# Shaping a nanobody against an acyl-CoA thioesterase

On this acyl-CoA thioesterase from Actinomycetota, the nanobody covers parts of two helices, a strand near the N-terminus and the adjoining loops. The surface mixes small hydrophobic side chains with aromatic rings, charged groups and exposed backbone.

Target sequence: MTDVDLTDPGGYRHWVAETVRFSDTDMVGHVNNVAFAAYVETGRVAYGMALASEAFDAGTRLNVVLRRLELDFVAEAHYPARLRVGSRLLRLGRTSYTIGTGVFADDRCLATSVGVLVVVGPDGPMPIGGRAREVMTAALP

Starting nanobody: DVQLQASGGGSVQAGGSLRLSCVASQNIFNFLFVGWYRQVPGSQRERVALILNDKLIYAGSVEGRFTISRDNAKNSIYLQMNNLKPEDSAVYYCRAFRNQAYWGQGTQVTVSS

Computed backbone of the complex, before any changes:
């Protein structure tokens, strides 16, 4: 498998904007590490919804849980700042999928993330199949 | 803020071909997906073909007969429709998604027996 460089802004086709809030910073003015998890979540959720819009009929509700979140802190951010959060699909399993995320100020990477999500039905983890699997397979590298 | 202009529709006899074009007002290389949809009156729009991460997805009813493509230099999306059938008659819409969905105005395709 080819390694994916999440620090490269050119590797993403889905982007959302984020804004650093003053309350995100510590006493020395650096954005605290927990805030990056929130920025990552903004991008990850929006990306999941964009894929779902092609994978399922309108009005379908998915129950998806985050099983694992890895964050890599690359550079510090300060208030004020405008950020953009890129997301992409890295892996598709039977009931799970993996989203890679990058947090950027312009082209400068501040953090990357890998999140593993599980689709959950009434009886626990649920296979990803049919149209959803076709769409998500096309989203893979 | 992104505008899509679809064209290339028309009338053709069954077995014939048409090529639809959709020109975007902005660069399309940033779009998560681009595609073609169609609608007959009284029905919901249905997906015909989609490009996502350079992968192609077709509806089963058109697979092998239709080909979607894009030309990033021309900000254009195409649908080559071969071996057309009367059931392919519909208004065809292009769609693109960046941060939200954008729709083109439709172009009518009519296939007669």
């Amino acid at each position: 498998m080819t390694d994916v460089d999440l620090t490269d802004p050119g590797g993403y086709r889905h982007w959302v904007a984020e804004t650093v809030r003053f309350s995100d910073t510590d006493m020395v003015g650096h954005v605290n590490n927990v805030a990056f998890a929130a920025y990552v979540e903004t991008g990850r959720v929006a990306y999941g919804m964009a894929l779902a819009s092609e994978a399922f009929d309108a009005g379908t509700r998915l129950n998806v849980v985050l099983r694992r979140l890895e964050l890599d802190f690359v550079a510090e951010a300060h208030y004020p700042a405008r950020l953009r959060v890129g997301s992409r699909l890295l892996r598709l399993g039977r009931t799970s999928y993996t989203i890679g995320t990058g947090v950027f100020a312009d082209d400068r990477c501040l953090a990357t993330s890998v999140g593993v999500l599980v689709v959950v039905g009434p009886d626990g983890p649920m296979p990803i199949g049919g149209r959803a699997r076709e769409v998500m397979t096309a989203a893979l590298p | 803020d992104v505008q899509l202009q679809a064209s290339g529709g028309g009338s053709v006899q069954a077995g014939g071909s048409l090529r639809l074009s959709c020109v975007a007002s902005q660069n399309i290389f940033n779009f998560l997906f681009v595609g073609w949809y169609r609608q007959v009156p009284g029905s919901q729009r249905e997906r015909v073909a989609l490009i996502l991460n350079d992968k192609l997805i077709y509806a089963g009813s058109v697979e092998g007969r239709f080909t979607i493509s894009r030309d990033n230099a021309k900000n254009s999306i195409y649908l080559q429709m071969n071996n057309l059938k009367p059931e392919d008659s519909a208004v065809y819409y292009c769609r693109a998604f960046r941060n939200q969905a954008y729709w083109g105005q439709g172009t009518q395709v009519t296939v007669s027996s």

All structures are computed, and every effect on binding is a judgment drawn from a model's rating of the interface, with nothing measured. Residues are numbered sequentially along each chain, without an antibody numbering scheme. Each trial makes one or more swaps in the template, the best design so far, and is compared with it.

## 1. F33R

Binder F33, in CDR1, rests against target E54. What does arginine do here?

Prediction: Computed binding goes down, and the variant cannot be placed reliably. Although arginine complements the charge of E54, binder R47 and R95 already pair with that glutamate, so another cation may crowd them.

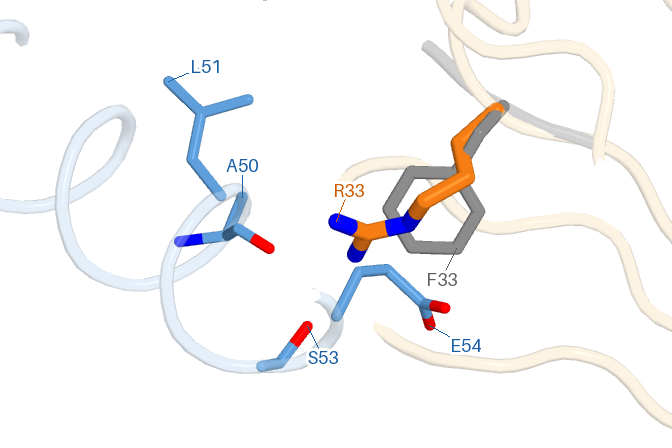
F33R is overlaid on the template's pose, with the old side chain gray, the new one orange, and target A50, L51, S53 and E54 blue. The close-ups each come from a single predicted structure, whose polar contacts are dashed; a bond that most other predictions lack is treated as absent in the text.

## 2. N53I

In CDR2, binder N53 touches target A139 and hydrogen-bonds to its backbone. How does isoleucine compare?

Prediction: The modelled interface deteriorates, leaving the binder's position uncertain. Isoleucine's side chain cannot form hydrogen bonds, which probably leaves the target backbone without a partner.

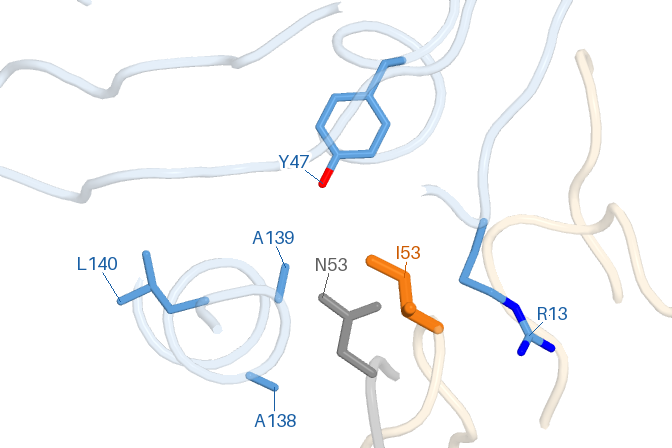
N53I is shown with target R13, Y47, A138, A139 and L140.

## 3. F33M

What happens when the ring of binder F33, lying against target E54, gives way to methionine?

Prediction: Computed binding goes up sharply, and F33M enters the template. M33 reaches target A50 as well as E54, while binder L32 gains packing against target R13, and binder Y37 against E54. A flexible, uncharged chain probably fits this helix better than a rigid ring or a cation.

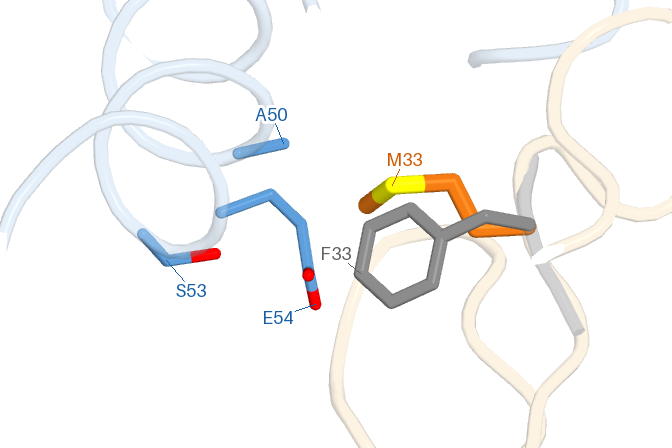
F33M is shown with target A50, S53 and E54.

## 4. M33R+L52W

Binder M33 covers target A50 and E54, and L52 in CDR2 lies against target A138 and A139. What follows from swapping both?

Prediction: The pair is predicted to be strongly deleterious, and no dependable complex emerges. Arginine at 33 is already unfavorable alone in trial 1, so tryptophan's own effect remains unknown.

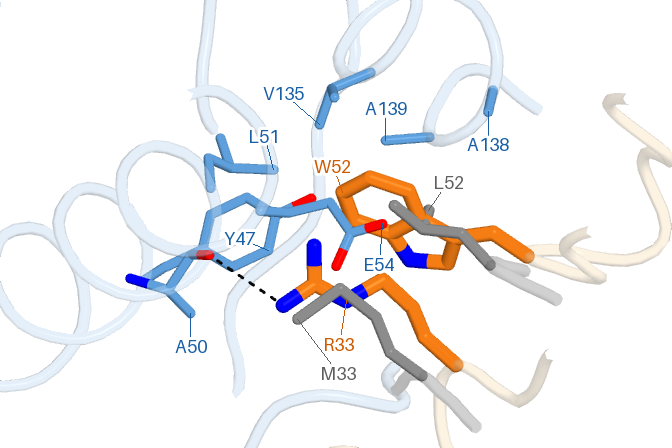
M33R+L52W is shown with target Y47, A50, L51, E54, V135, A138 and A139.

## 5. R98Y

Binder R98, in CDR3, only grazes target R13 and H14. What does tyrosine change?

Prediction: Computed binding drops steeply, and the model finds no convincing placement. The faint contacts of R98 do not explain so large an effect.

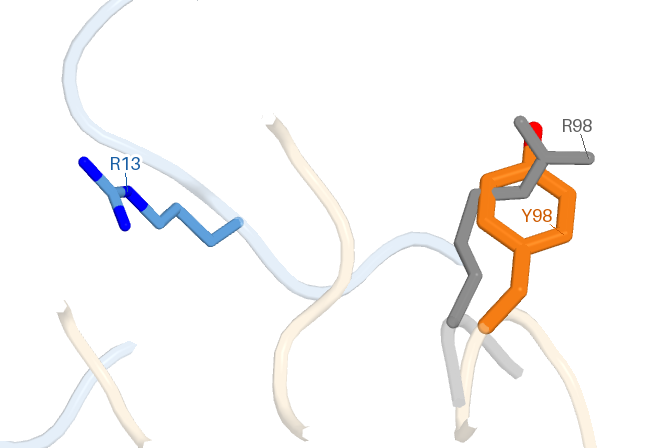
R98Y is shown beside target R13.

## 6. F97A

Binder F97, also in CDR3, leans on target A50. What is the effect of trimming it to alanine?

Prediction: The swap is predicted to be neutral, and the template keeps F97. A97 still touches A50. Binder N30 gains packing and a backbone hydrogen bond with target W15, and binder L32 trades target R13 for A50. Meanwhile, binder M33 loses A50, and binder R47 loses its bond to the E54 backbone. The ring appears dispensable, with gains and losses perhaps cancelling.

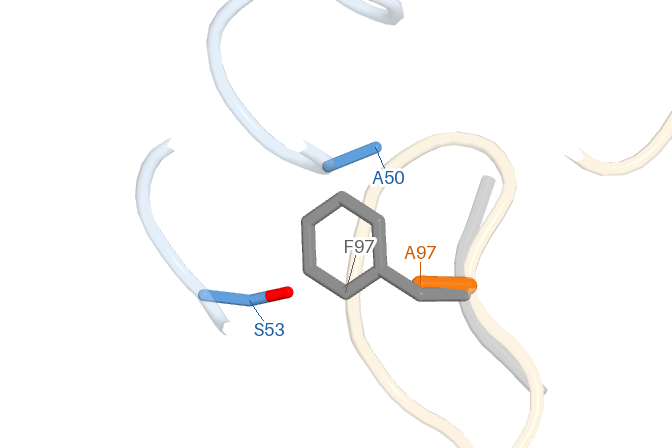
F97A is shown with target A50 and S53, the template overlaid on the new pose.

## 7. N30K+K55R

Binder N30, in CDR1, brushes target R13. Binder K55, in CDR2, contacts target A138 and hydrogen-bonds to the L140 backbone. How do lysine and arginine fare in their places?

Prediction: The modelled interface improves, and both swaps carry forward. K30 hydrogen-bonds to the backbone of target G10. R55 stays against A138 and bonds to the backbone of T137, A138, L140 and P141. Its branched, donor-rich tip plausibly suits the carbonyls exposed where the helix ends, though either swap could be responsible for the gain.

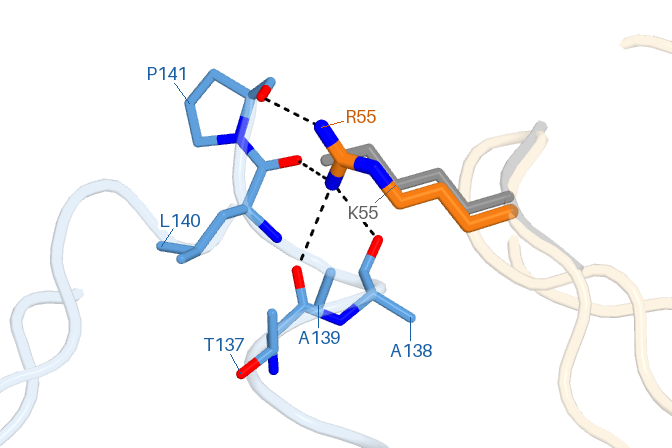
K55R is shown with target T137, A138, A139, L140 and P141.

## 8. N99G

Binder N99, in CDR3, makes only glancing contact with target H14 and W15. What if its side chain is removed?

Prediction: Computed binding goes up, and G99 joins the template. Glycine itself hardly meets the target, but binder R98 gains a backbone-to-backbone hydrogen bond with W15. Binder F97 also reaches H14, and binder N53 bonds to the L140 backbone. Glycine's flexibility may let CDR3 settle against the target strand.

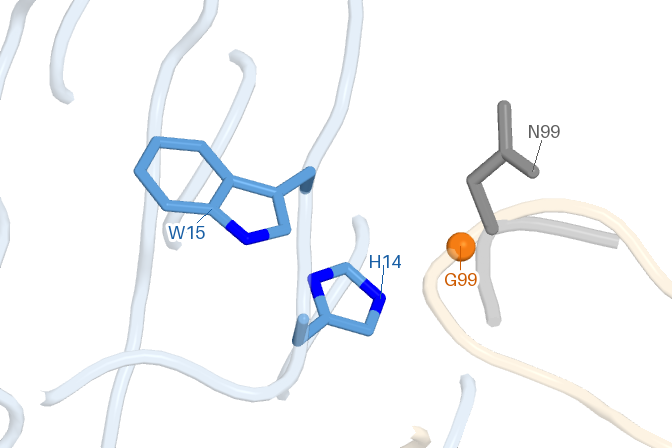
N99G is shown with target H14 and W15.

## 9. F97L+R98V

Binder F97 now touches target H14 and A50, while R98 pairs with the backbone of target W15. How do aliphatic replacements compare?

Prediction: Together they are predicted to be deleterious. L97 touches only A50, V98 keeps the backbone bond, and binder M33 gains target L51. Hydrogen bonds from binder K30 to target G10 and from binder N53 to target L140 disappear. These losses may contribute, but neither swap can be singled out.

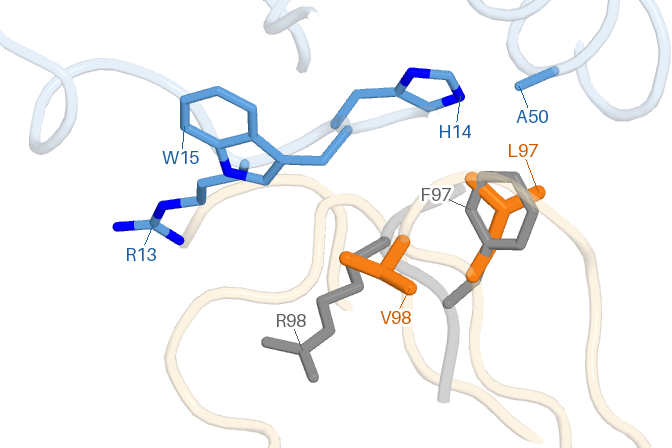
F97L+R98V is shown with target R13, H14, W15 and A50.

## 10. N53S

Binder N53 sits against target A139 and hydrogen-bonds to the A139 and L140 backbone, while its own backbone bonds to target R13. What does serine do?

Prediction: The modelled interface deteriorates severely, with no trustworthy docking arrangement. Serine is polar but probably too short to replace the amide. Together with N53I, this suggests that both reach and hydrogen bonding matter.

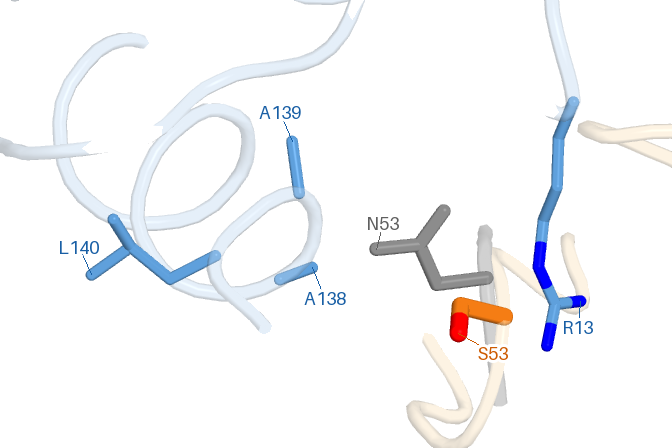
N53S is overlaid on the template's pose beside target R13, A138, A139 and L140.

## 11. F97T

The ring of binder F97 spans target H14 and A50. What comes of putting threonine there?

Prediction: The swap is predicted to be beneficial and is kept. T97 has no persistent target contact, but binder R98 now lies against target W15. Binder N53 loses its bonds to target R13 and L140. The benefit may be indirect, through loop shape, and since alanine is neutral in an earlier template, smaller size alone may not explain it.

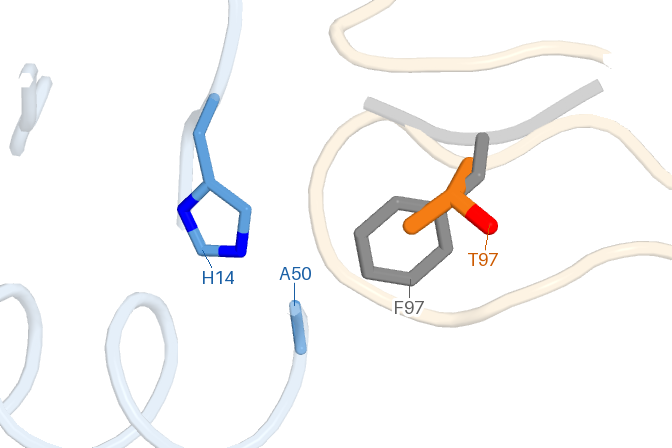
F97T is shown with target H14 and A50.

## 12. R95L

Binder R95, in CDR3, forms a salt bridge with target E54. How does the design respond to leucine?

Prediction: Computed binding falls a long way, and the binder has no reliable position. Leucine cannot pair with a carboxylate, so the missing salt bridge is the likely cause.

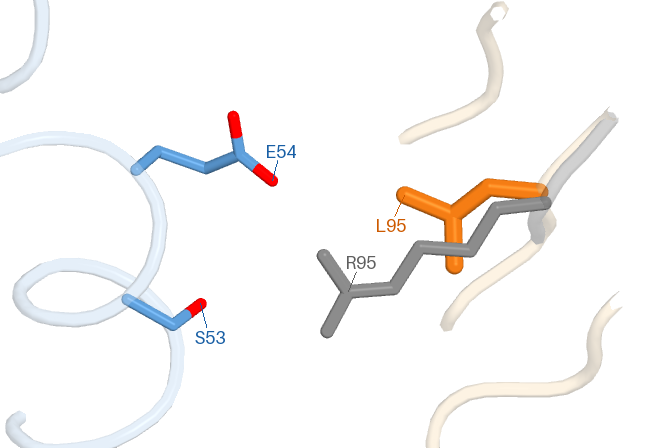
R95L is overlaid on the template's pose beside target S53 and E54.

## 13. F31V+L32M

In CDR1, binder F31 skims target R13. Its neighbor L32 shares a backbone hydrogen bond with R13 and nestles against target R13, H14 and Y47. What do valine and methionine bring?

Prediction: The modelled interface deteriorates. V31 still skims R13, and M32 keeps leucine's contacts while adding target A50 and L51. Binder N53 gains contact with R13 but stops packing against A139, binder G99 bonds to H14, and binder R98 loses its packing against W15. The lost packing may outweigh the additions, though the two swaps cannot be separated.

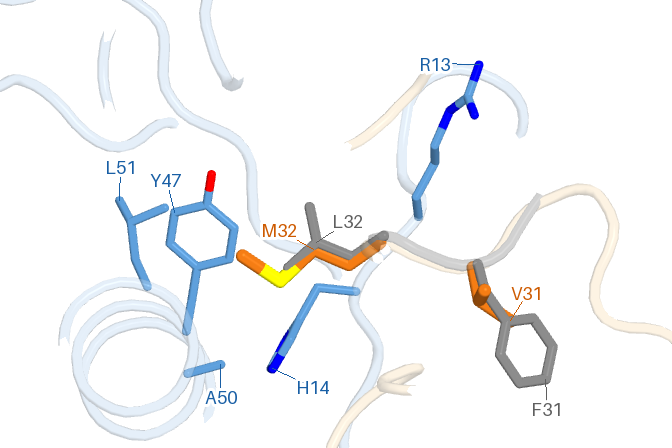
F31V+L32M is shown with target R13, H14, Y47, A50 and L51.

## 14. L52R+R98Q

Binder L52 covers target A138 and A139, while binder R98 meets target W15 through packing and a backbone bond. What happens with arginine and glutamine?

Prediction: The combination is predicted to be highly deleterious, and the model cannot settle on a complex. A charge may sit poorly on the alanines, or glutamine may cover W15 less well. Either or both could contribute.

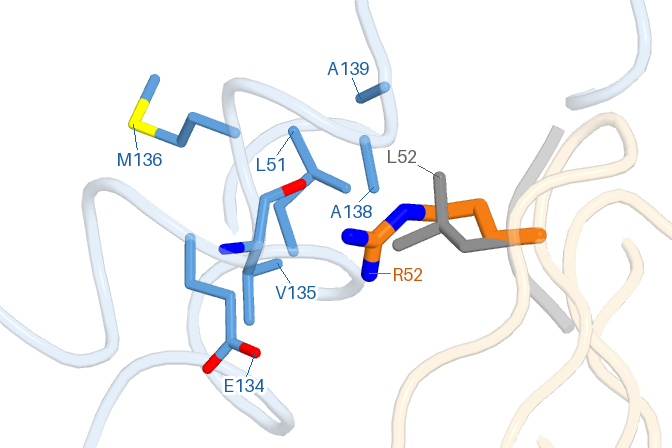
L52R is overlaid on the template's pose beside target L51, E134, V135, M136, A138 and A139.

## 15. I57A

Binder I57, in CDR2, fits against the target helix at E134, V135 and A138. What does alanine do there?

Prediction: Computed binding goes down markedly. A57 makes no lasting target contact, and binder R47 loses its bond to the backbone of target E54. A methyl group seems too short to reach the helix.

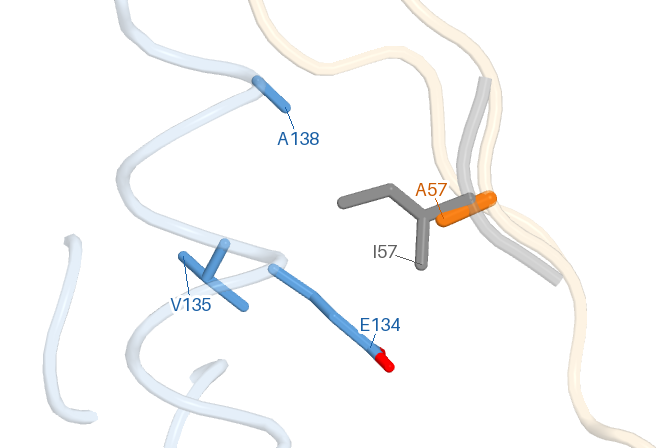
I57A is shown with target E134, V135 and A138.

## 16. I57F

What if binder I57, against the same target E134, V135 and A138, becomes the larger phenylalanine?

Prediction: The modelled interface deteriorates greatly. F57 touches E134 and A138 but misses V135. Binder R55 loses its bond to the A138 backbone, although binder M33 gains target L51. With both smaller and larger residues disfavored, the site appears to select for isoleucine's shape.

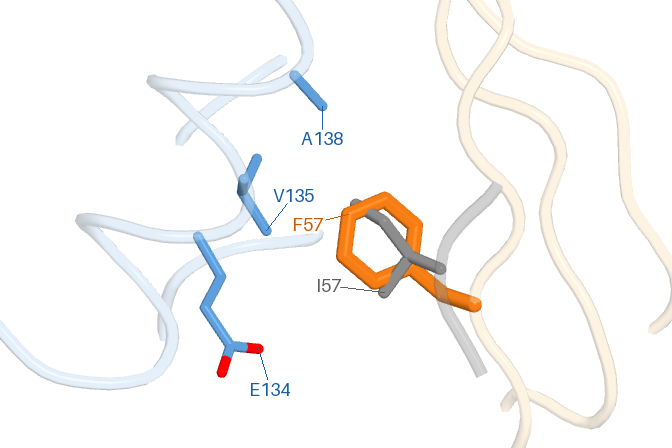
I57F is shown with target E134, V135 and A138.

## What this target wants from a binder

The best design carries N30K+F33M+K55R+F97T+N99G, and its predicted binding is far better than that of the starting nanobody.

Final sequence: DVQLQASGGGSVQAGGSLRLSCVASQNIFKFLMVGWYRQVPGSQRERVALILNDRLIYAGSVEGRFTISRDNAKNSIYLQMNNLKPEDSAVYYCRATRGQAYWGQGTQVTVSS

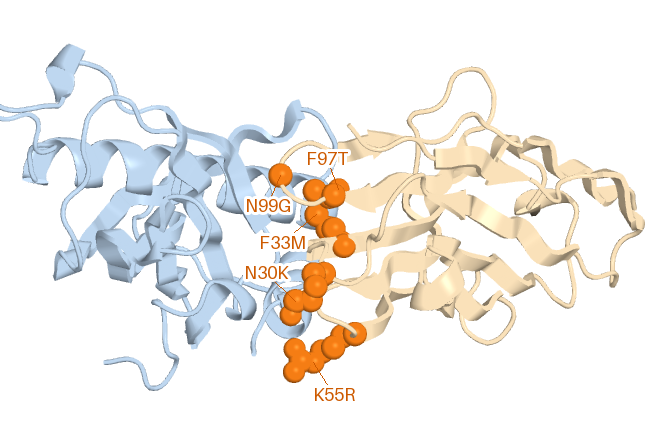
The whole final complex shows the target in pale blue and the binder in pale orange, with side chains that differ from the start as orange spheres.

Around target A50 and E54, the predictions favor flexible, uncharged methionine at binder position 33 and a salt bridge from R95. Binder framework residues Y37, R47 and L50 also contact E54, though they are untested.

At the target's C-terminal helix, they favor branched hydrophobic packing from binder I57 and an amide at 53 for bonding to backbone. Binder L52 covers the alanines and R55 bonds to the helix end, but both are tested only in paired swaps.

Along the target's N-terminal loop and strand, the favored design makes backbone hydrogen bonds through binder L32 and R98, while K30 reaches target G10. Binder T97 and G99 seem to help by shaping CDR3.

The predictions argue against arginine at 33, isoleucine or serine at 53, alanine or phenylalanine at 57, leucine at 95 and tyrosine at 98. Overall, they favor close fit and well-placed polar partners over extra bulk.